How can an antibody grip a largely helical surface where alanines, glycines and leucines lie among charged side chains? The nonpolar patches need close cover, while charges must find partners or stay in water. This is the problem posed by a DUF3263 domain-containing protein from Cytophagales.

Target: MVVSKNIEQSLRERLAQTEGGIKAAAALGGISERAAQKIMRFENVTQPTYDAFINGLDRLELAELQRRQENERKAVSKSLVA

Starting antibody Fv: VH: EVQLEQSGAELMKPGASVKISCKATGYLDPYHVLEWIKQRPGHSLEWIGEIVEFLDKIYYNEKVKGKVTFTADASSNTAYMQLSSLTSEDSAVYYCARKQNGNVYWGQGTTLTVSS VL: DIELTQSPATLSVTPGDSVSLSCRASQSVSFYLHWYQQKSHESPRLLIKYANSLESGIPSRFSGSGSGTDFTLSINSVETEDFGVYFCQQTYKLPITFGGGTKLDIK

Structure prediction before any mutation:
């Protein structure tokens, strides 16, 4: 499987908004960083490897969303106490 | 290239608590996932949960919520699993497993026996 | 939770035989199905990852196939060191789950 330029651009934008980026998504997806970098360079990878990377990225984005929501909740709580 | 050394066998009474350790050595990547797995005698493997330190996230199997607590000491690369309110159902071998860079490494297992 | 059903529960063979072990998932796990070998008093050993990718250091007589819900581990010409219990594992959804195991015994 080869990643298209449209898909690569979307992935680059998503990864740029995360902490740890490619390394973090690869770790969560259970693939090597090298395999993840092949995806980002339009190199041939298997469908399972691509799907694993996307699953890792989905998990990473969810974790960051949850962290942002918790930080907002803490900020509101501090304001109400003051 | 990664080794996981778990703490030794434990013999405990019902109602007690126990803490099992898993120390990692070798080439350690901060981008890793650490898992805990239970195996009762004659049974399959059961996933207890995982720790994702680089996200500050812990995921527990819903079946063990309230029973199990994961902690870690980053300075010693040691993870801990605490089991509370022990019963005979907790008698098992407990493994830690570390996933990094597409590889999986297993500890040697820690046998827990809960006996009255 | 995704259930993994392995069959047969026990398989008795003579060294040199070729065998196939089955793992069926209660819902699709795509290719997120892995195979482990476990011998008495040892930690599990990863054989096959992502349905069909042979782990480094594992003999080529082991192979995996399948996707979705039906998966097969094949051992071509079983050797004496292959006896033990084989587990499948899915990593598609949390909680991660394992099959009940297939015991490979000497006949």
């Amino acid at each position: 499987m080869v990643v298209s330029k449209n898909i690569e651009q979307s992935l680059r934008e998503r990864l740029a908004q995360t902490e740890g980026g490619i390394k973090a998504a690869a770790a969560l997806g259970g693939i090597s960083e090298r395999a993840a970098q092949k995806i980002m360079r339009f190199e041939n990878v298997t469908q399972p490897t691509y799907d694993a990377f996307i699953n890792g990225l989905d998990r990473l984005e969810l974790a960051e969303l949850q962290r942002r929501q918790e930080n907002e909740r803490k900020a509101v709580s501090k304001s109400l106490v003051a | 290239e990664v080794q996981l050394e778990q703490s030794g066998a434990e013999l405990m009474k019902p109602g007690a608590s126990v803490k099992i350790s898993c120390k990692a050595t070798g080439y350690l990547d901060p981008y890793h996932v650490l898992e805990w797995i239970k195996q009762r005698p004659g049974h399959s493997l059961e996933w207890i949960g995982e720790i994702v330190e680089f996200l500050d996230k812990i995921y527990y199997n819903e079946k063990v919520k309230g029973k199990v607590t994961f902690t870690a000491d980053a300075s010693s690369n040691t993870a801990y699993m605490q089991l509370s309110s022990l019963t005979s159902e907790d008698s098992a071998v407990y493994y830690c497993a570390r996933k990094q860079n597409g590889n999986v490494y297993w500890g040697q297992g820690t046998t827990l026996t809960v006996s009255s | 939770d995704i259930e993994l059903t392995q069959s047969p529960a026990t398989l008795s063979v003579t060294p040199g035989d070729s065998v196939s072990l089955s793992c069926r998932a209660s819902q699709s796990v795509s290719f997120y199905l892995h195979w482990y070998q476990q011998k008495s008093h040892e930690s599990p050993r990863l054989l096959i990852k992502y349905a069909n990718s042979l782990e480094s250091g594992i003999p080529s007589r082991f192979s995996g196939s399948g996707s979705g819900t039906d998966f097969t581990l094949s051992i071509n010409s079983v050797e004496t060191e292959d006896f033990g219990v084989y587990f499948c594992q899915q990593t598609y959804k949390l909680p991660i789950t394992f099959g009940g195991g297939t015991k490979l015994d000497i006949k």

All structures and binding outcomes here are computed, not measured. Numbering runs sequentially along each chain. Antibody residues are labelled heavy or light, and unlabelled residues are the target's. Each mutant is made from the parent, the best design so far, and its mutations are kept only if it improves on that parent.

## Mutant 1

Problem: Heavy V33 grazes A27, while heavy N101 rests on S32 and hydrogen-bonds to the E33 backbone. What is the verdict on heavy V33I with heavy N101D?

Solution: Beneficial, by prediction, so this becomes the parent. Heavy I33 reaches L28, which heavy V52 releases, and heavy D101 keeps the asparagine's contacts. Better nonpolar cover or a charged hydrogen-bond acceptor could explain the gain.

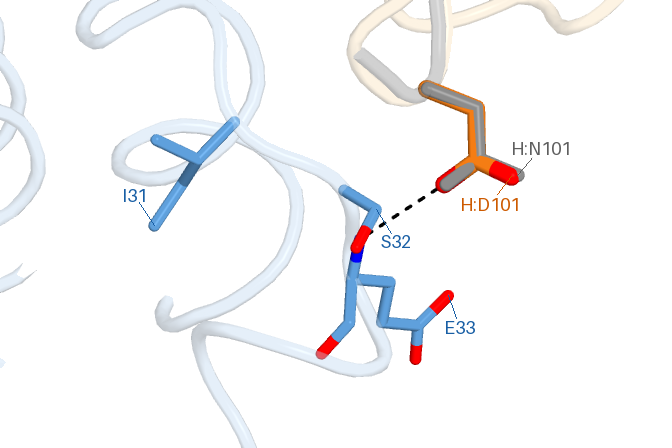
Heavy N101D beside I31, S32 and E33, with the old side chain gray, the new one orange and target residues blue. In every panel, a dashed line is a polar contact in that particular model; the discussion ignores those that don't recur across predictions.

## Mutant 2

Problem: Light S53 has no stable contact with the target. If we introduce light S53E, does binding go down?

Solution: No, predicted binding holds steady. The glutamate only brushes T46 and T49, and probably stays mostly in water.

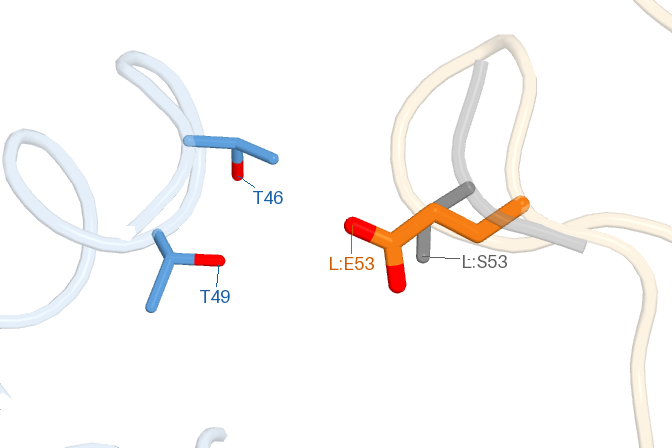
Light S53E near T46 and T49.

## Mutant 3

Problem: Heavy L55 touches L28 and A63, and its backbone hydrogen-bonds to R67. Heavy D101 contacts S32 and E33. Does heavy L55E with heavy D101N bind more strongly than the parent?

Solution: No, it is predicted to be far weaker. Heavy E55 meets L60 and forms a salt bridge with R67, but leaves L28 and A63 and approaches the like-charged E64. Lost packing and repulsion may outweigh the bridge, though heavy N101 could contribute despite unchanged contacts.

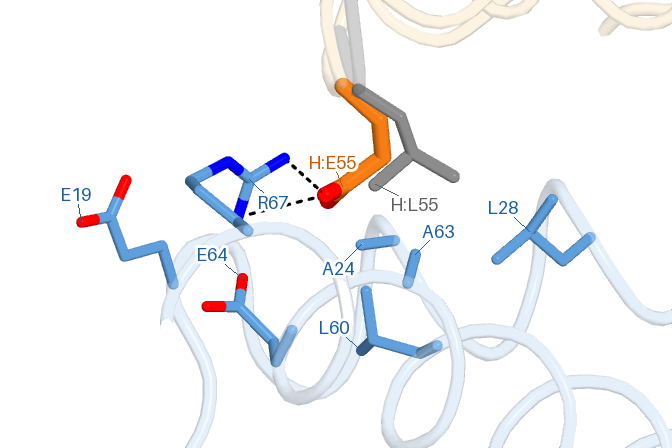
Heavy L55E among L28, L60, A63, E64 and R67.

## Mutant 4

Problem: Heavy E50 forms a salt bridge with R59, and heavy F54 covers A24, A27 and L28. What is the verdict on heavy E50D with heavy F54V?

Solution: Detrimental in the model. The aspartate seems too short to reach R59, the valine misses A27, and heavy I33 loses L28. Either mutation could be responsible.

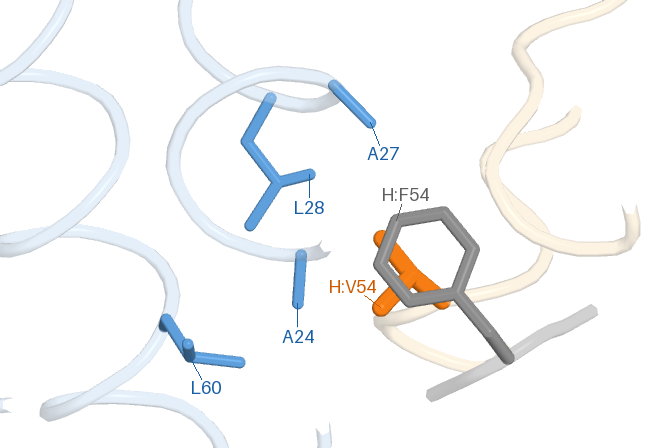
Heavy F54V beside A24, A27 and L28.

## Mutant 5

Problem: Heavy Y31 lies against G20, K23 and A24. Does binding fall with heavy Y31E?

Solution: Yes, it is predicted to drop. The glutamate touches K23 and hydrogen-bonds to the A24 backbone, and heavy D29 gains a salt bridge with K23. These apparently cannot replace the ring's broad cover, and heavy L55 also loses A63.

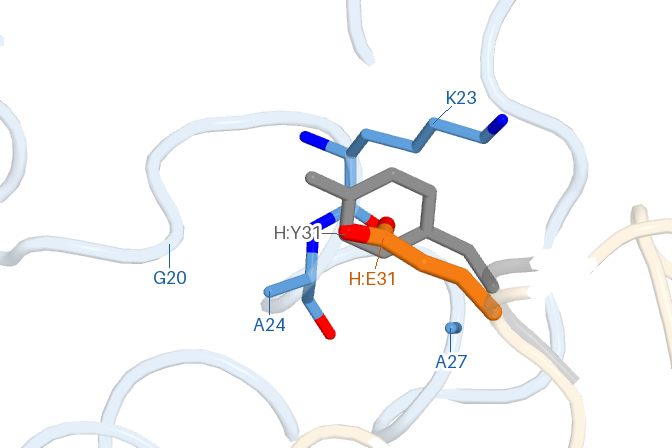
Heavy Y31E beside G20, K23 and A24.

## Mutant 6

Problem: Heavy Y31 spans G20, K23 and A24, while light N52 skims P48. Is heavy Y31R with light N52Y a stronger binder?

Solution: No, it is modelled as much weaker. Light Y52 settles on P48, and light Y32 and light Y50 gain hydrogen bonds to the target backbone. However, heavy R31 retains only K23, a fellow positive charge, and heavy L55 loses its bond to R67. Removing the heavy-chain ring plausibly explains part of the loss.

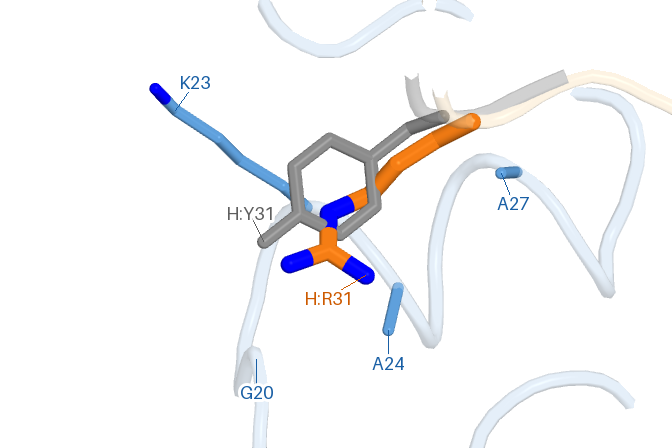
Heavy Y31R beside G20, K23 and A24.

## Mutant 7

Problem: The parent's heavy Y31 contacts G20, K23 and A24. What is the verdict on heavy Y31L?

Solution: Detrimental, as computed. Leucine keeps only K23. Hydrophobicity alone seems insufficient, and a flat ring probably fits these small residues better.

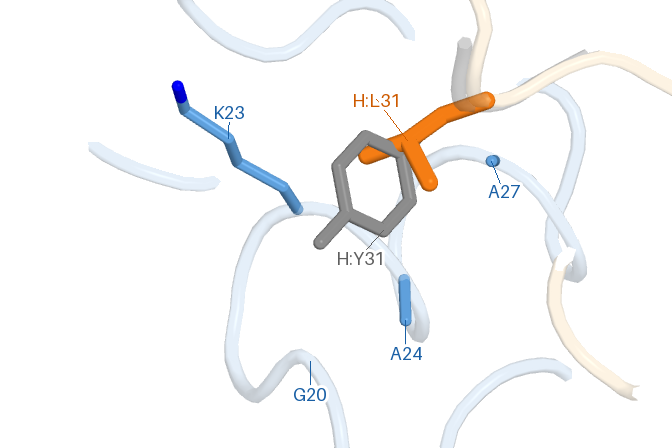
Heavy Y31L beside G20, K23 and A24.

## Mutant 8

Problem: Heavy I33 touches L28, and heavy E50 pairs with R59. If we introduce heavy I33L and heavy E50I, does binding go down?

Solution: Yes, predicted binding falls sharply. The complex cannot be modelled reliably, so the new contacts are unknown. Depriving R59 of its partner is a plausible but unproven cause.

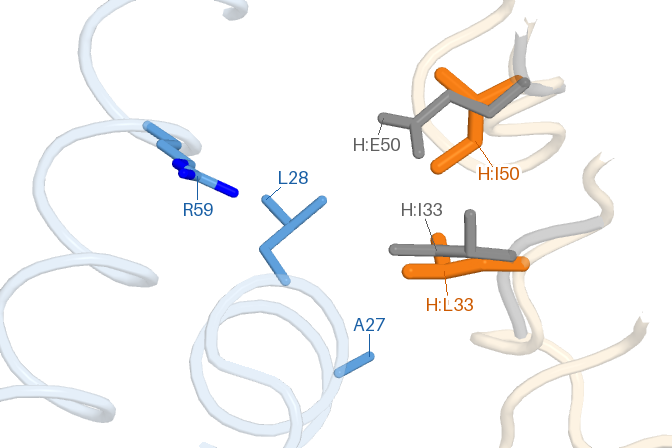
Heavy I33L and heavy E50I with A27, L28 and R59.

## Mutant 9

Problem: Light Y32 touches A52 and N55 and hydrogen-bonds to the D51 backbone. Light Y50 touches A52 and hydrogen-bonds to the G29 backbone. Does light Y32P with light Y50W outbind the parent?

Solution: Yes, it is predicted to be stronger and becomes the parent. Light W50 spreads over G29, G30 and A52, while light P32 makes no lasting contact. Both hydrogen bonds disappear, as do heavy-chain contacts with G20, A63 and R67. A broad indole lying on exposed glycine backbone may compensate, though neither mutation is tested alone.

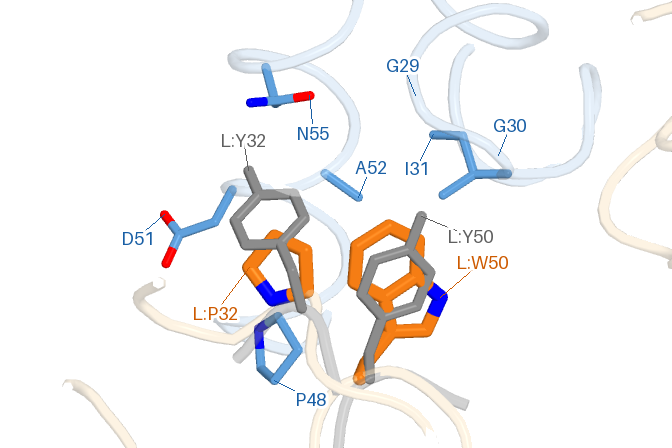
Light Y50W and light Y32P near G29, G30, D51, A52 and N55.

## Mutant 10

Problem: Heavy I33 sits on L28, and light T91 grazes N55. What is the verdict on heavy I33V with light T91G?

Solution: Neutral, by prediction. Light G91 still grazes N55. Heavy V33 only skims A27 and L28, but heavy V52 regains L28, suggesting that these neighbours can substitute for each other.

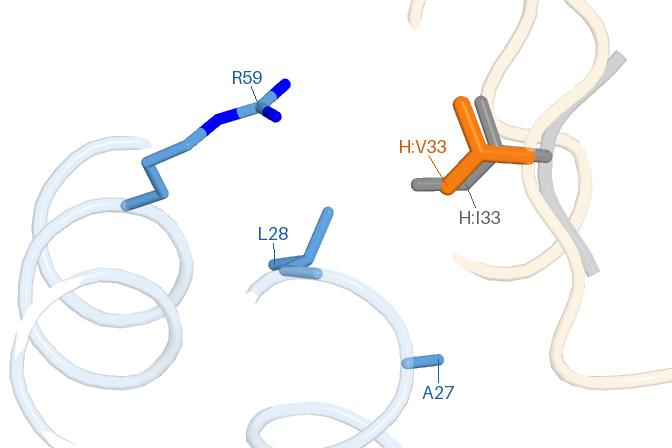
Heavy I33V near A27, L28 and R59.

## Mutant 11

Problem: Light P32 has no persistent target contact. Does binding fall with light P32S?

Solution: No, predicted binding goes up, giving a new parent. Serine makes no stable contact either, so contacts do not explain the gain. Replacing the rigid proline may relax the loop.

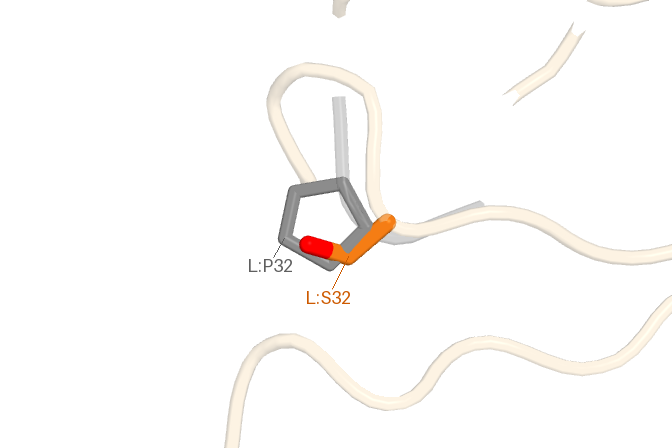
Light P32S, with no target residue close enough to draw.

## Mutant 12

Problem: The backbone of light Y92 hydrogen-bonds to N55. Is light Y92K a stronger binder?

Solution: No, the two are modelled as about equivalent. The bond survives, presumably because it needs no particular side chain.

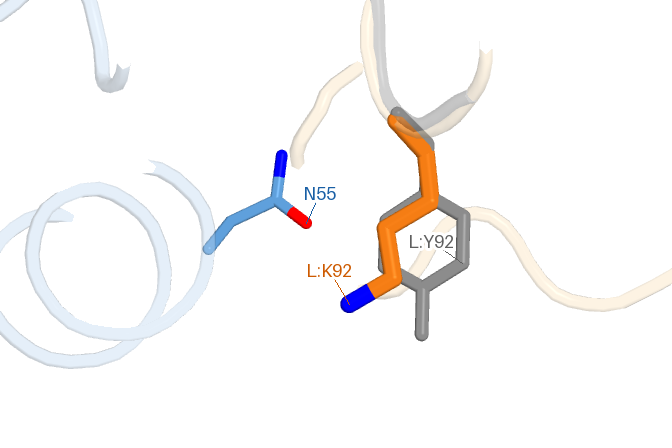
Light Y92K beside N55.

## Mutant 13

Problem: Heavy L55 touches L28, and light S30 hydrogen-bonds to D51. What is the verdict on heavy L55F with light S30D?

Solution: The predicted effect is detrimental. Heavy F55 trades L28 for L60, A63, E64 and R67, while light D30 replaces a hydrogen bond with a like charge near D51. Repulsion is a likely cost, but the ring's shift may also matter.

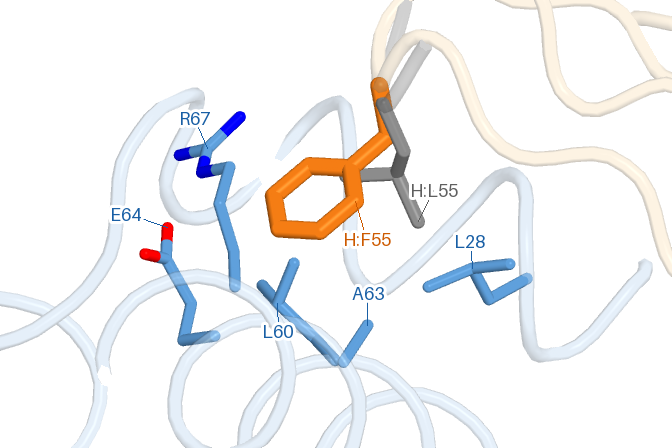
Heavy L55F among L28, L60, A63, E64 and R67.

## Mutant 14

Problem: Heavy F54 covers A24, A27 and L28, and light Y92 bonds to N55 through its backbone. If we introduce heavy F54L and light Y92W, does binding go down?

Solution: No, it is expected to hold steady. Heavy L54 loses A27, while light W92 keeps the bond and adds packing against D51 and N55. Heavy L55 regains A63. Both changes may be tolerated, or their effects may cancel.

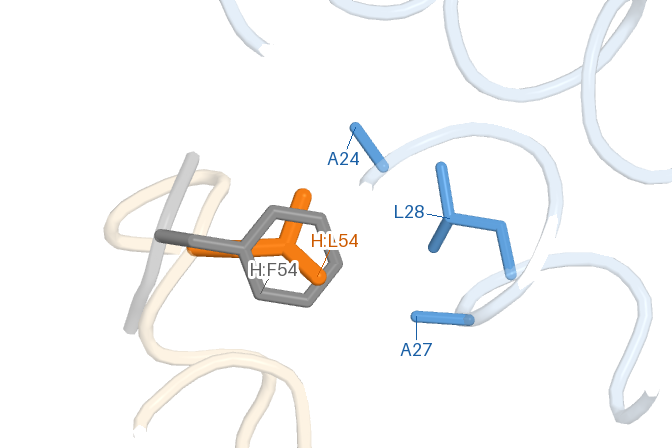
Heavy F54L beside A24, A27 and L28.

## Mutant 15

Problem: Heavy G102 skims G30, I31 and S32, and light L94 lies against R59. Does heavy G102R with light L94T bind more strongly?

Solution: No, far more weakly in the model. Heavy R102 adds no firm contact, light T94 releases R59, and heavy D101 loses its bond to E33. Both a disturbed heavy-chain loop and lost packing could contribute.

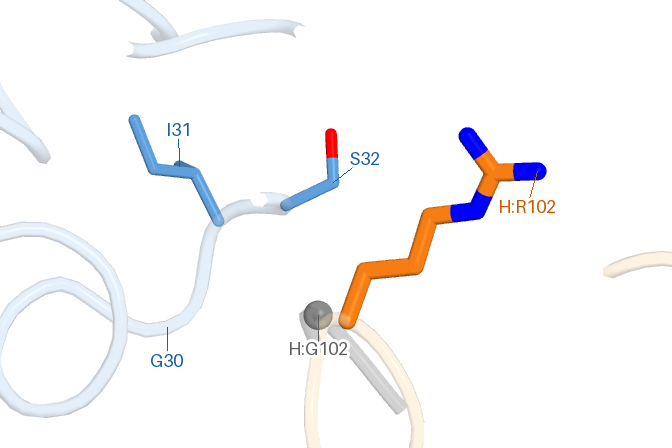
Heavy G102R near G30, I31 and S32.

## Mutant 16

Problem: Light F31 rests on Q47 and P48. What is the verdict on light F31R?

Solution: Detrimental, by prediction. Arginine keeps only P48, and light L94 loses R59. An aromatic face probably suits the proline and its neighbour better than a flexible, charged chain.

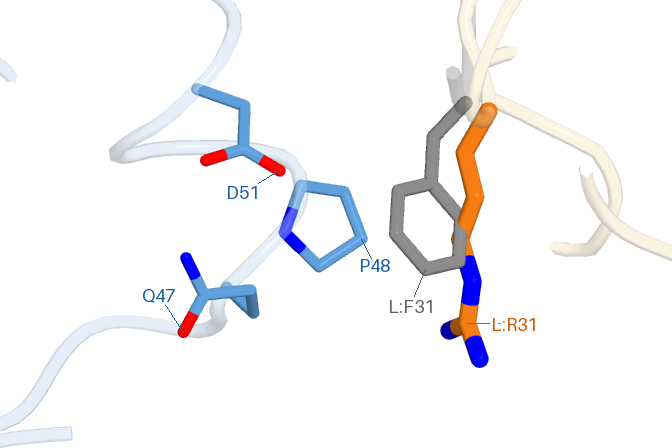
Light F31R beside Q47, P48 and D51.

## Mutant 17

Problem: Heavy Y31 touches K23 and A24, and heavy F54 covers A24, A27 and L28. Does binding fall with heavy Y31I and heavy F54M?

Solution: Yes, the model has it dropping. Heavy M54 preserves the phenylalanine's contacts, but heavy I31 loses A24. Given the earlier mutants, losing tyrosine is the likelier cause.

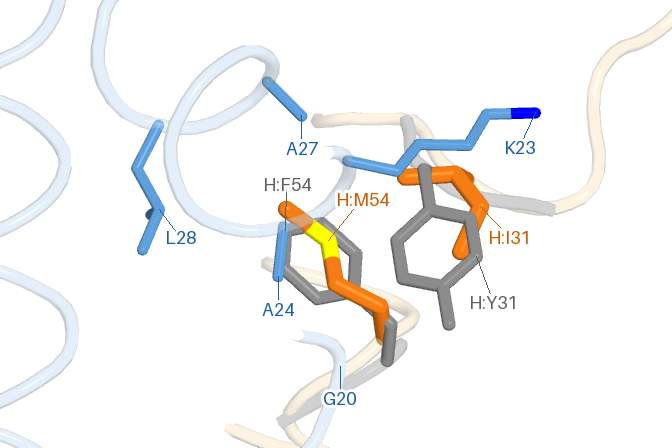
Heavy F54M and heavy Y31I along K23, A24, A27 and L28.

## Mutant 18

Problem: Heavy G102 lightly touches G30, I31 and S32. Is heavy G102P a stronger binder?

Solution: No, it is predicted to be far weaker. Proline makes no lasting contact, and although heavy Y31 gains A27, heavy D101 again loses its bond to E33. Glycine probably permits the loop shape that positions this aspartate.

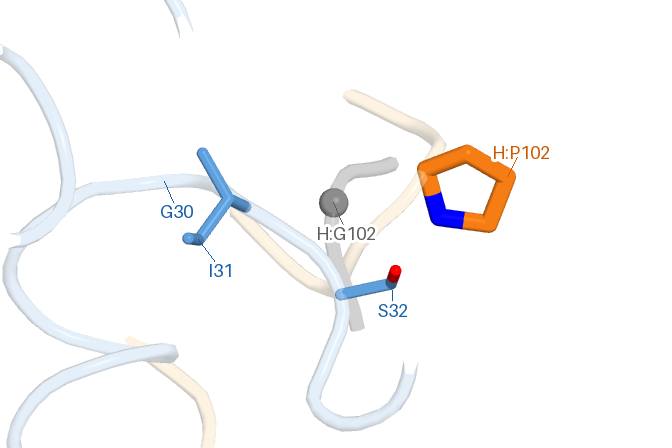
Heavy G102P near G30, I31 and S32.

## What the target wants

Mutant 11 is the best design, with a confidently modelled interface and far better predicted binding than the start. It carries heavy V33I, heavy N101D, light Y32S and light Y50W.

Final sequences: VH: EVQLEQSGAELMKPGASVKISCKATGYLDPYHILEWIKQRPGHSLEWIGEIVEFLDKIYYNEKVKGKVTFTADASSNTAYMQLSSLTSEDSAVYYCARKQDGNVYWGQGTTLTVSS VL: DIELTQSPATLSVTPGDSVSLSCRASQSVSFSLHWYQQKSHESPRLLIKWANSLESGIPSRFSGSGSGTDFTLSINSVETEDFGVYFCQQTYKLPITFGGGTKLDIK

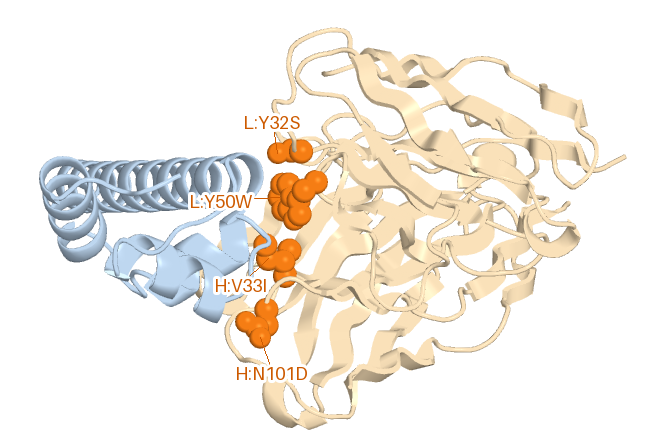
The final complex, with the target pale blue, the binder pale orange and side chains differing from the start as orange spheres.

The predictions favor aromatic faces on the shallow patches: heavy Y31 on K23 and A24, light F31 on Q47 and P48, and probably light W50 on G29, G30 and A52. Around L28 they favor nonpolar side chains at heavy 33, 54 and 55, with some apparent latitude at the first two.

The favored polar contacts are heavy E50 with R59, heavy D101 with the E33 backbone and light S30 with D51. Light L94 also covers R59, although none of these four positions is tested alone. Glycine is preferred at heavy 102 and serine over proline at light 32, while light 53 and 92 tolerate change.

The predictions argue against replacing the rings at heavy 31 or light 31, putting arginine or proline at heavy 102, removing the partner of R59, and placing acids beside D51 or E64.